Biochemist: The site on this archaeal IclR-type helix-turn-helix protein mixes leucines with lysines and arginines. How does an antibody Fv cover the greasy patches while accommodating the positive charges beside them?

Target: MSDTKIFRRMPRKLLEKVAALPDMLKEPFVALYCLESSLNRPVKAAEVAKHIGKARAYTHSLLLQLERLGLVKTSKKGKVKLFSINPERGKKE

Starting Fv: VH: QVQLQQPGAELVQPGTSVRLSCKASGYISNSAGIHWVKQRPGQGLEWIGEILLLFDVINYNEKFKTKATLTVDKSSSTAYMQLSSLTSEDSAVYYCTRERPPYLALQYWGQGTLVTVSA VL: DIQMTQSPASLSASVGETVTITCRASGNVDSHLAWYQQKQGKSPQLLVYNANTLADGVPSRFSGSESGTQYSLKINSLQPEDFGSYYCQHYESIPLTFGSGTKLELK

Predicted starting complex, target first:
Amino acid sequence: MSDTKIFRRMPRKLLEKVAALPDMLKEPFVALYCLESSLNRPVKAAEVAKHIGKARAYTHSLLLQLERLGLVKTSKKGKVKLFSINPERGKKE
Amino acid sequence: QVQLQQPGAELVQPGTSVRLSCKASGYISNSAGIHWVKQRPGQGLEWIGEILLLFDVINYNEKFKTKATLTVDKSSSTAYMQLSSLTSEDSAVYYCTRERPPYLALQYWGQGTLVTVSA
Amino acid sequence: DIQMTQSPASLSASVGETVTITCRASGNVDSHLAWYQQKQGKSPQLLVYNANTLADGVPSRFSGSESGTQYSLKINSLQPEDFGSYYCQHYESIPLTFGSGTKLELK
Repeated sequence: MSDTKIFRRMPRKLLEKVAALPDMLKEPFVALYCLESSLNRPVKAAEVAKHIGKARAYTHSLLLQLERLGLVKTSKKGKVKLFSINPERGKKE
Repeated sequence: QVQLQQPGAELVQPGTSVRLSCKASGYISNSAGIHWVKQRPGQGLEWIGEILLLFDVINYNEKFKTKATLTVDKSSSTAYMQLSSLTSEDSAVYYCTRERPPYLALQYWGQGTLVTVSA
Repeated sequence: DIQMTQSPASLSASVGETVTITCRASGNVDSHLAWYQQKQGKSPQLLVYNANTLADGVPSRFSGSESGTQYSLKINSLQPEDFGSYYCQHYESIPLTFGSGTKLELK
């Protein structure tokens, strides 16, 4: 499924939050959403970076900003940090 | 040009609360955190937490979760930190500081507020 | 929580010398590490971010490097204005943590 088709299936509340993001955070968020949906697993920063054509370190920093905002969560596999969409969609518990 | 303005000093009684202010001027993205950092005299730096204007998110260092309460007044571009149940351990300089997106390092620093909890 | 072990705690040096300060992270911080300078009675100032990128206006005699979980700040040809305290800090995860600091004093 193309990124455009996956994006169009995004829940409305999540789309509203994406629209409120600074432009530089929109691209990595949408990429993470699409990659997680396609791969059915948490995603490495390197995979997001490849998808959007940006440097890994830069992309990693943007994904951390999205985590601080509550839209993205992290997990680990060994020493590798993985990223996924936060199911609470911006809520803090 | 980004500037963060803090009052210079607060003298307070043990067991009371104090609210510290940090007024921002210049443009700073709503997605950049407003952070608070504690420094006791002659000691190192401790991160207390951050508040983000976008989606009203607050992230605390667990060590400070019951000591500090972070708020923001968006209309005045002023961040606040309330310290409760003050003891001598709370006597310190408290800095507000902010990131410069897209970087997460703390680029902009206030001059700090010296809180003295009288004996 | 990731802890930053910073060494040395203090360091005496002369103008013109080269010094190195180190921090070791207790976990992977993936280059998300900054160095700050704090002069007596002043706020911290950012020197280096992302392990090895100089902040705007920082002289090129400062440099950062990394090897595994060890991070280093090198100051070539010390100047009088370089004496003060130095702190590393990671920002890979919450909580953000600082090293304990290094006081760099004139010999």

Structural biologist: Each substitution probes that balance. The structures are computed, and every outcome is inferred from the modelled interface rather than measured. Numbering runs sequentially along each chain, and we call the best design so far the parent sequence.

Biochemist: Would light-chain Asp30 to Tyr likely compromise the hold on the target?

Structural biologist: Unlikely; the predicted hold tightens, and Tyr30 enters the parent sequence. In CDR-L1, the aspartate pairs with target Arg56 and hydrogen-bonds to His60. Tyrosine gives up those bonds but lies against target His60 and Lys81 and hydrogen-bonds to the Lys79 backbone. A broad ring with a polar tip seems worth more here than the charge.

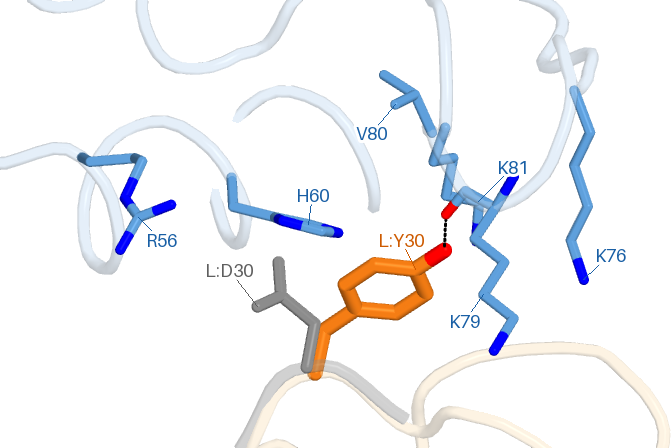
Light-chain Asp30 to Tyr, with the old side chain gray, the new one orange, and target residues including Arg56, His60, Lys79 and Lys81 blue. These views use one predicted model apiece and draw its polar contacts as dashes; the discussion ignores those that don't recur across predictions.

Biochemist: Does heavy-chain Pro101 to Asn improve affinity?

Structural biologist: No, predicted affinity drops sharply. This CDR-H3 proline only grazes target Gln65, yet the mutant cannot be placed reliably on the target. So slight a contact doesn't explain that; proline may be keeping the loop in shape.

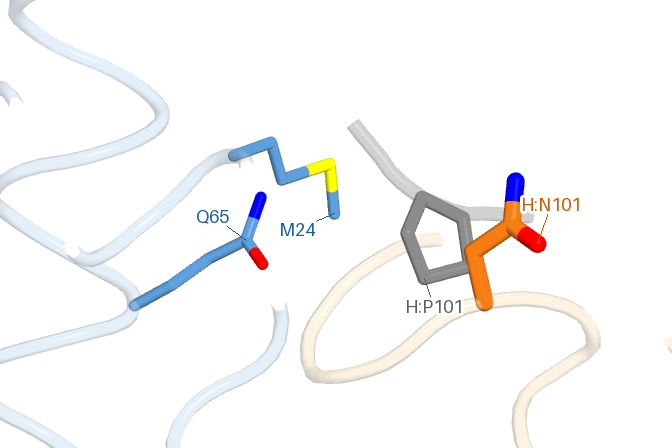
Heavy-chain Pro101 to Asn, with target Met24 and Gln65.

Biochemist: Is heavy-chain Val57 to Gln, with light-chain Tyr30 to Leu, an improvement on the parent sequence?

Structural biologist: No, it is predicted to be a long step backward. In CDR-H2, glutamine still meets target Leu69, though an amide is probably a poorer partner than valine. Leu30 keeps target His60 but loses Lys81 and the Lys79 bond. Either substitution could be responsible.

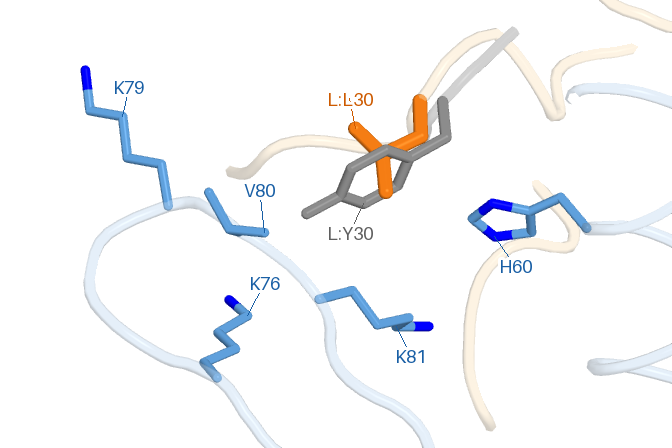
Light-chain Tyr30 to Leu, with target His60, Lys79 and Lys81.

Biochemist: Should heavy-chain Val57 to Leu, with light-chain Tyr30 to Phe, count as a downgrade?

Structural biologist: Yes, a predicted downgrade. Leu57 still rests on target Leu69, and Phe30 covers His60 and Lys81 but has no hydroxyl to offer the Lys79 backbone. That suggests the hydroxyl matters, although the bulkier Leu57 may contribute to the loss.

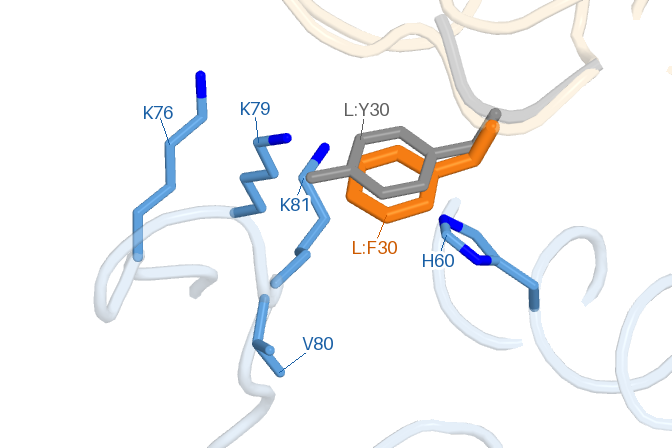
Light-chain Tyr30 to Phe, with target His60, Lys79 and Lys81.

Biochemist: Would light-chain Leu96 to Asp weaken the hold?

Structural biologist: Yes, the modelled hold loosens. The CDR-L3 leucine hardly reaches target Arg68, whereas aspartate forms a salt bridge with it. However, heavy-chain Glu99 already pairs with that arginine, so another carboxylate may not repay the cost of shedding its water.

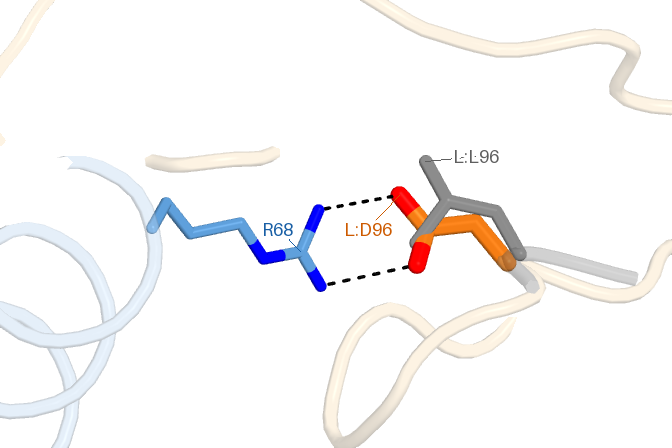
Light-chain Leu96 to Asp, with target Arg68.

Biochemist: Does affinity rise with light-chain Glu92 to Leu?

Structural biologist: No, it is predicted to fall steeply. This CDR-L3 glutamate hydrogen-bonds to target His60, lies against Leu64 and forms a salt bridge with Lys81. Leucine can supply neither polar interaction, which plausibly explains why no dependable binding arrangement emerges.

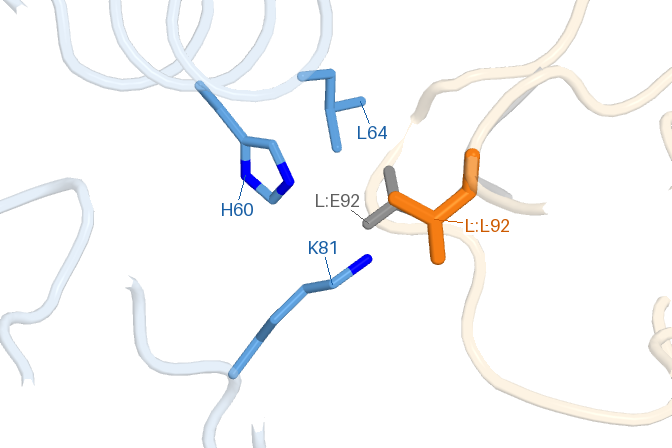
Light-chain Glu92 to Leu, overlaid on the earlier design's pose, with target His60, Leu64 and Lys81.

Biochemist: Is light-chain Leu96 to Trp an advance on the parent sequence?

Structural biologist: Yes, a predicted improvement, and Trp96 is carried forward. The indole reaches far enough to pack against target Arg68, and aromatic faces generally suit arginine. Nearby bonds rearrange: the backbones of heavy-chain Pro102 and light-chain Tyr91 release target Gln65 and Arg68 respectively, while the heavy-chain Ser31 backbone picks up Gln65. Heavy-chain Leu104 also gains target Ser61.

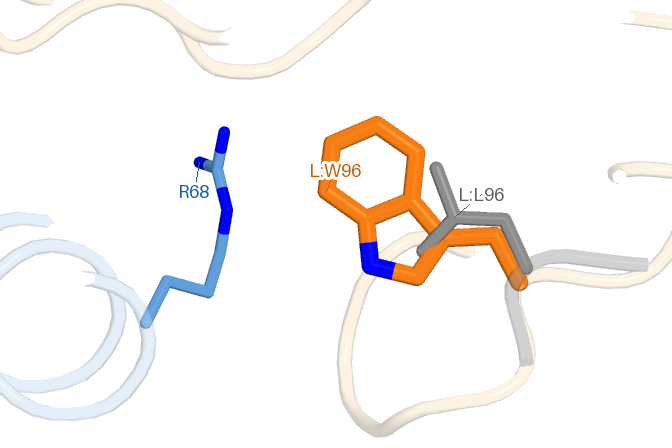
Light-chain Leu96 to Trp, with target Arg68.

Biochemist: Is the mutant combining heavy-chain Ser29 to Ala and Leu104 to Val a downgrade?

Structural biologist: Yes, a severe one in the prediction. Position 29, in CDR-H1, has no lasting contact either way. In CDR-H3, Leu104 spans target Ser61, Leu64 and Gln65, while the shorter valine reaches only Gln65. Light-chain His32 also loses its hydrogen bond to target Ser61. Lost reach is a plausible cause, but neither substitution is tested alone.

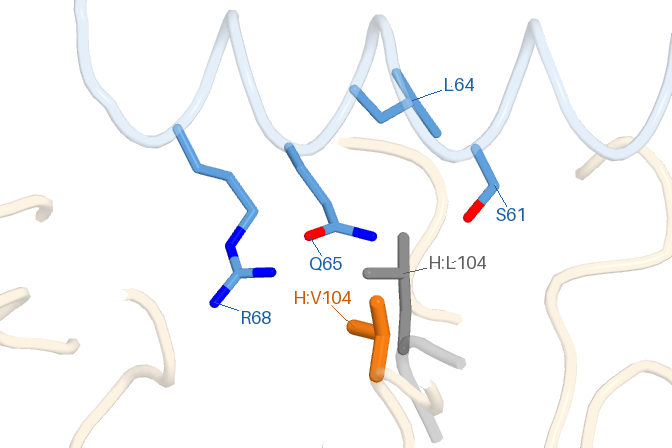
Heavy-chain Leu104 to Val, with target Ser61, Leu64, Gln65 and Arg68.

Biochemist: Would heavy-chain Leu52 to Gln compromise the hold?

Structural biologist: Yes, the predicted hold weakens. The CDR-H2 leucine sits against target Leu69. Glutamine keeps that contact and adds Arg68, which also gains a hydrogen bond from heavy-chain His35, while light-chain Glu92 slips off target Leu64. The additions apparently don't compensate for putting a polar group on a greasy patch.

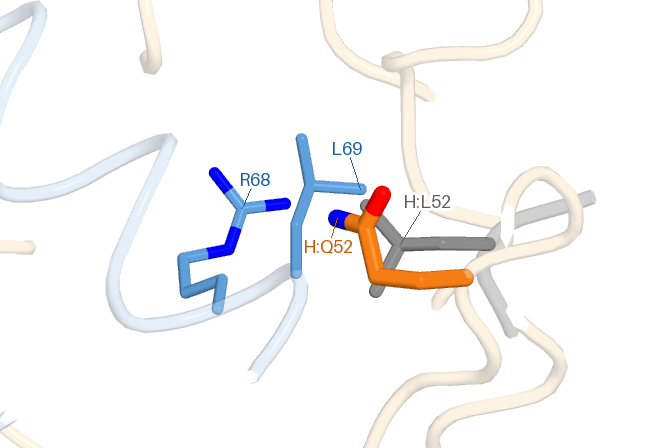
Heavy-chain Leu52 to Gln, with target Arg68 and Leu69.

Biochemist: Does light-chain Tyr30 to His improve affinity?

Structural biologist: No, computed affinity drops. The smaller ring still meets target His60 but loses Lys81 and the bond to the Lys79 backbone. Tyrosine's length seems to matter, beyond its simply being aromatic.

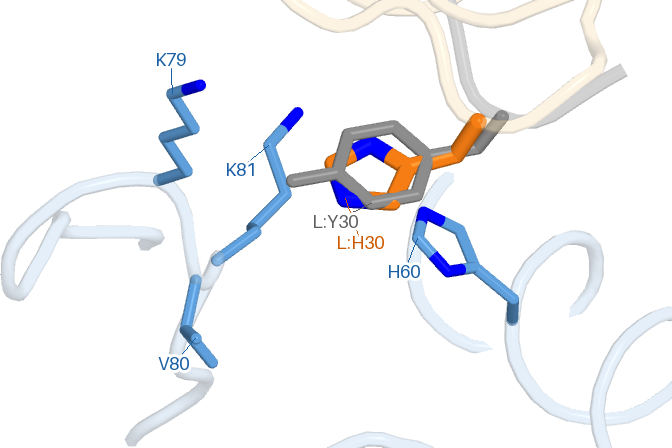
Light-chain Tyr30 to His, with target His60, Lys79 and Lys81.

Biochemist: Is heavy-chain Glu99 to Asp, with light-chain Tyr30 to Asp, an improvement?

Structural biologist: No, a predicted step backward. The shorter acid in CDR-H3 keeps its salt bridge to target Arg68. Asp30 recovers its bonds to target Arg56 and His60 but abandons Lys79 and Lys81. That fits the earlier preference for tyrosine, leaving the separate effect of Asp99 unknown.

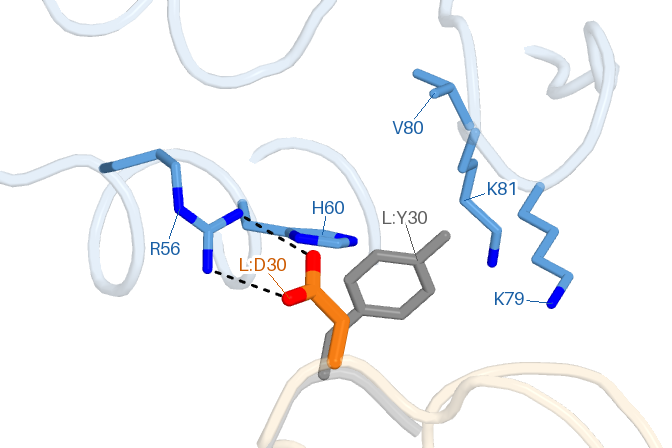
Light-chain Tyr30 to Asp, with target Arg56, His60, Lys79 and Lys81.

Biochemist: Should light-chain Glu92 to Lys be considered a downgrade?

Structural biologist: Yes, a large predicted downgrade, with no convincing placement on the target. The substitution puts a positive charge where glutamate engages target His60 and Lys81. Since neutral leucine also fares badly, losing the carboxylate may be enough, even without repulsion.

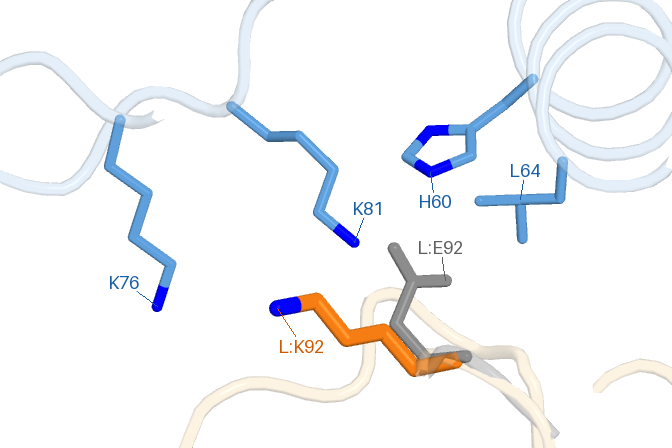
Light-chain Glu92 to Lys, overlaid on the earlier design's pose, with target His60, Leu64 and Lys81.

Biochemist: Would heavy-chain Ser31 to Trp loosen the hold?

Structural biologist: Unlikely; the predicted hold stays about the same, so the parent sequence keeps serine. This CDR-H1 residue touches target Pro22 and hydrogen-bonds to Gln65. Tryptophan spreads onto target Met24 and Leu25 and keeps the backbone bond to Gln65, but loses the side-chain bond, while heavy-chain Leu104 leaves Gln65. Gains and losses may cancel.

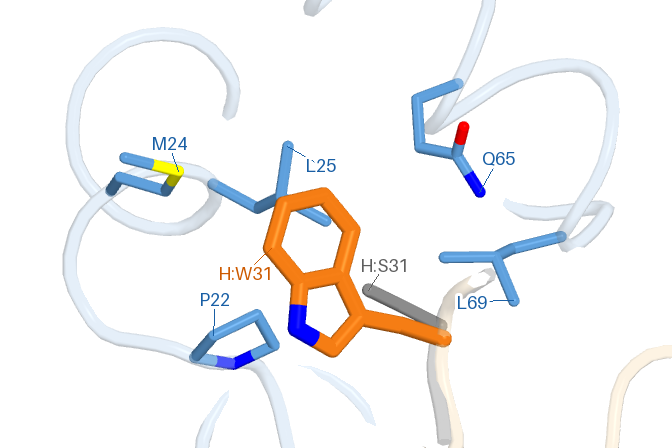
Heavy-chain Ser31 to Trp, with target Pro22, Met24, Leu25 and Gln65.

Biochemist: Does heavy-chain Leu54 to Tyr raise affinity?

Structural biologist: No, predicted affinity falls a long way. This CDR-H2 leucine nestles among target Ala20, Leu21 and Leu69. Tyrosine stays on Ala20 and hydrogen-bonds to its backbone, but loses both leucines. The ring probably fits this hydrophobic niche poorly, and one hydrogen bond seems little compensation.

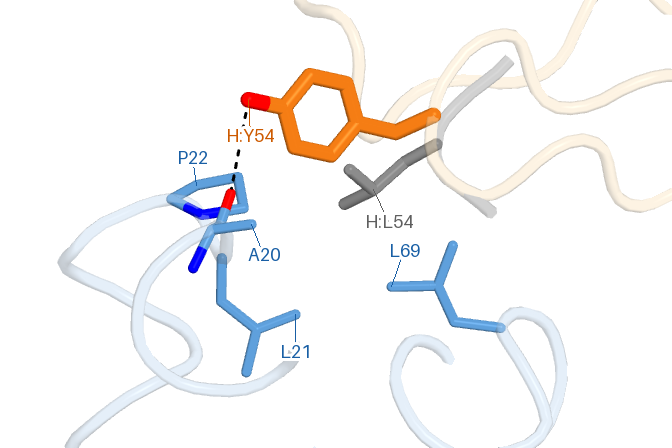
Heavy-chain Leu54 to Tyr, with target Ala20, Leu21 and Leu69.

Biochemist: Is heavy-chain Ala32 to Leu, with heavy-chain Tyr103 to Leu, an improvement on the parent sequence?

Structural biologist: Yes, a predicted improvement, and both are kept. Position 32, in CDR-H1, only brushes target Gln65 before and after, and position 103, in CDR-H3, has no consistent contact. Heavy-chain Leu104 even loses its contact with Gln65. The contacts don't explain the gain, and neither substitution can be credited alone.

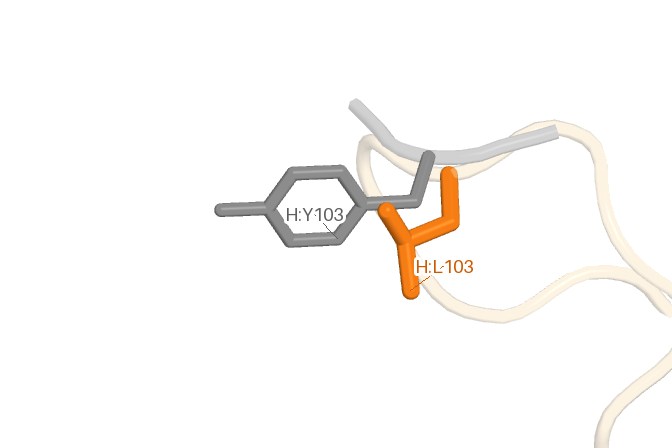
Heavy-chain Tyr103 to Leu, with no target residue close enough to be drawn.

Biochemist: Which design comes out best overall?

Structural biologist: That last mutant, which carries light-chain Tyr30 and Trp96 with heavy-chain Leu32 and Leu103. Its interface is modelled with confidence, and it is predicted to be far better than the starting Fv.

Final Fv: VH: QVQLQQPGAELVQPGTSVRLSCKASGYISNSLGIHWVKQRPGQGLEWIGEILLLFDVINYNEKFKTKATLTVDKSSSTAYMQLSSLTSEDSAVYYCTRERPPLLALQYWGQGTLVTVSA VL: DIQMTQSPASLSASVGETVTITCRASGNVYSHLAWYQQKQGKSPQLLVYNANTLADGVPSRFSGSESGTQYSLKINSLQPEDFGSYYCQHYESIPWTFGSGTKLELK

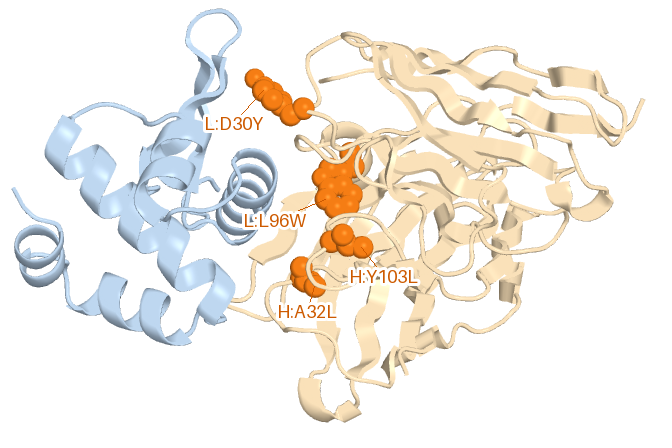
The whole final complex, with the target pale blue, the binder pale orange, and side chains that differ from the start as orange spheres.

Biochemist: So what does this target want from a binder?

Structural biologist: The predictions favor nonpolar side chains on the patch around target Ala20, Leu21 and Leu69, supplied by heavy-chain Leu52, Leu54, Phe55 and Val57, though Phe55 is never varied. Heavy-chain Leu104 covers target Leu64. At target Arg68, they favor the aromatic face of light-chain Trp96, alongside salt bridges from heavy-chain Glu50 and Glu99. Around target His60 and Lys81, they favor a carboxylate at light-chain 92 and a tyrosine at light-chain 30, long enough to bond with the Lys79 backbone.

They argue against removing or reversing the charge of light-chain Glu92, adding an acid at light-chain 96, putting glutamine at heavy-chain 52 or tyrosine at 54, and exchanging heavy-chain Pro101 for asparagine. Shortening heavy-chain Leu104 is also suspect. On this surface, a new salt bridge or hydrogen bond is no guarantee of better predicted binding, especially when it replaces a well-fitted hydrophobic contact.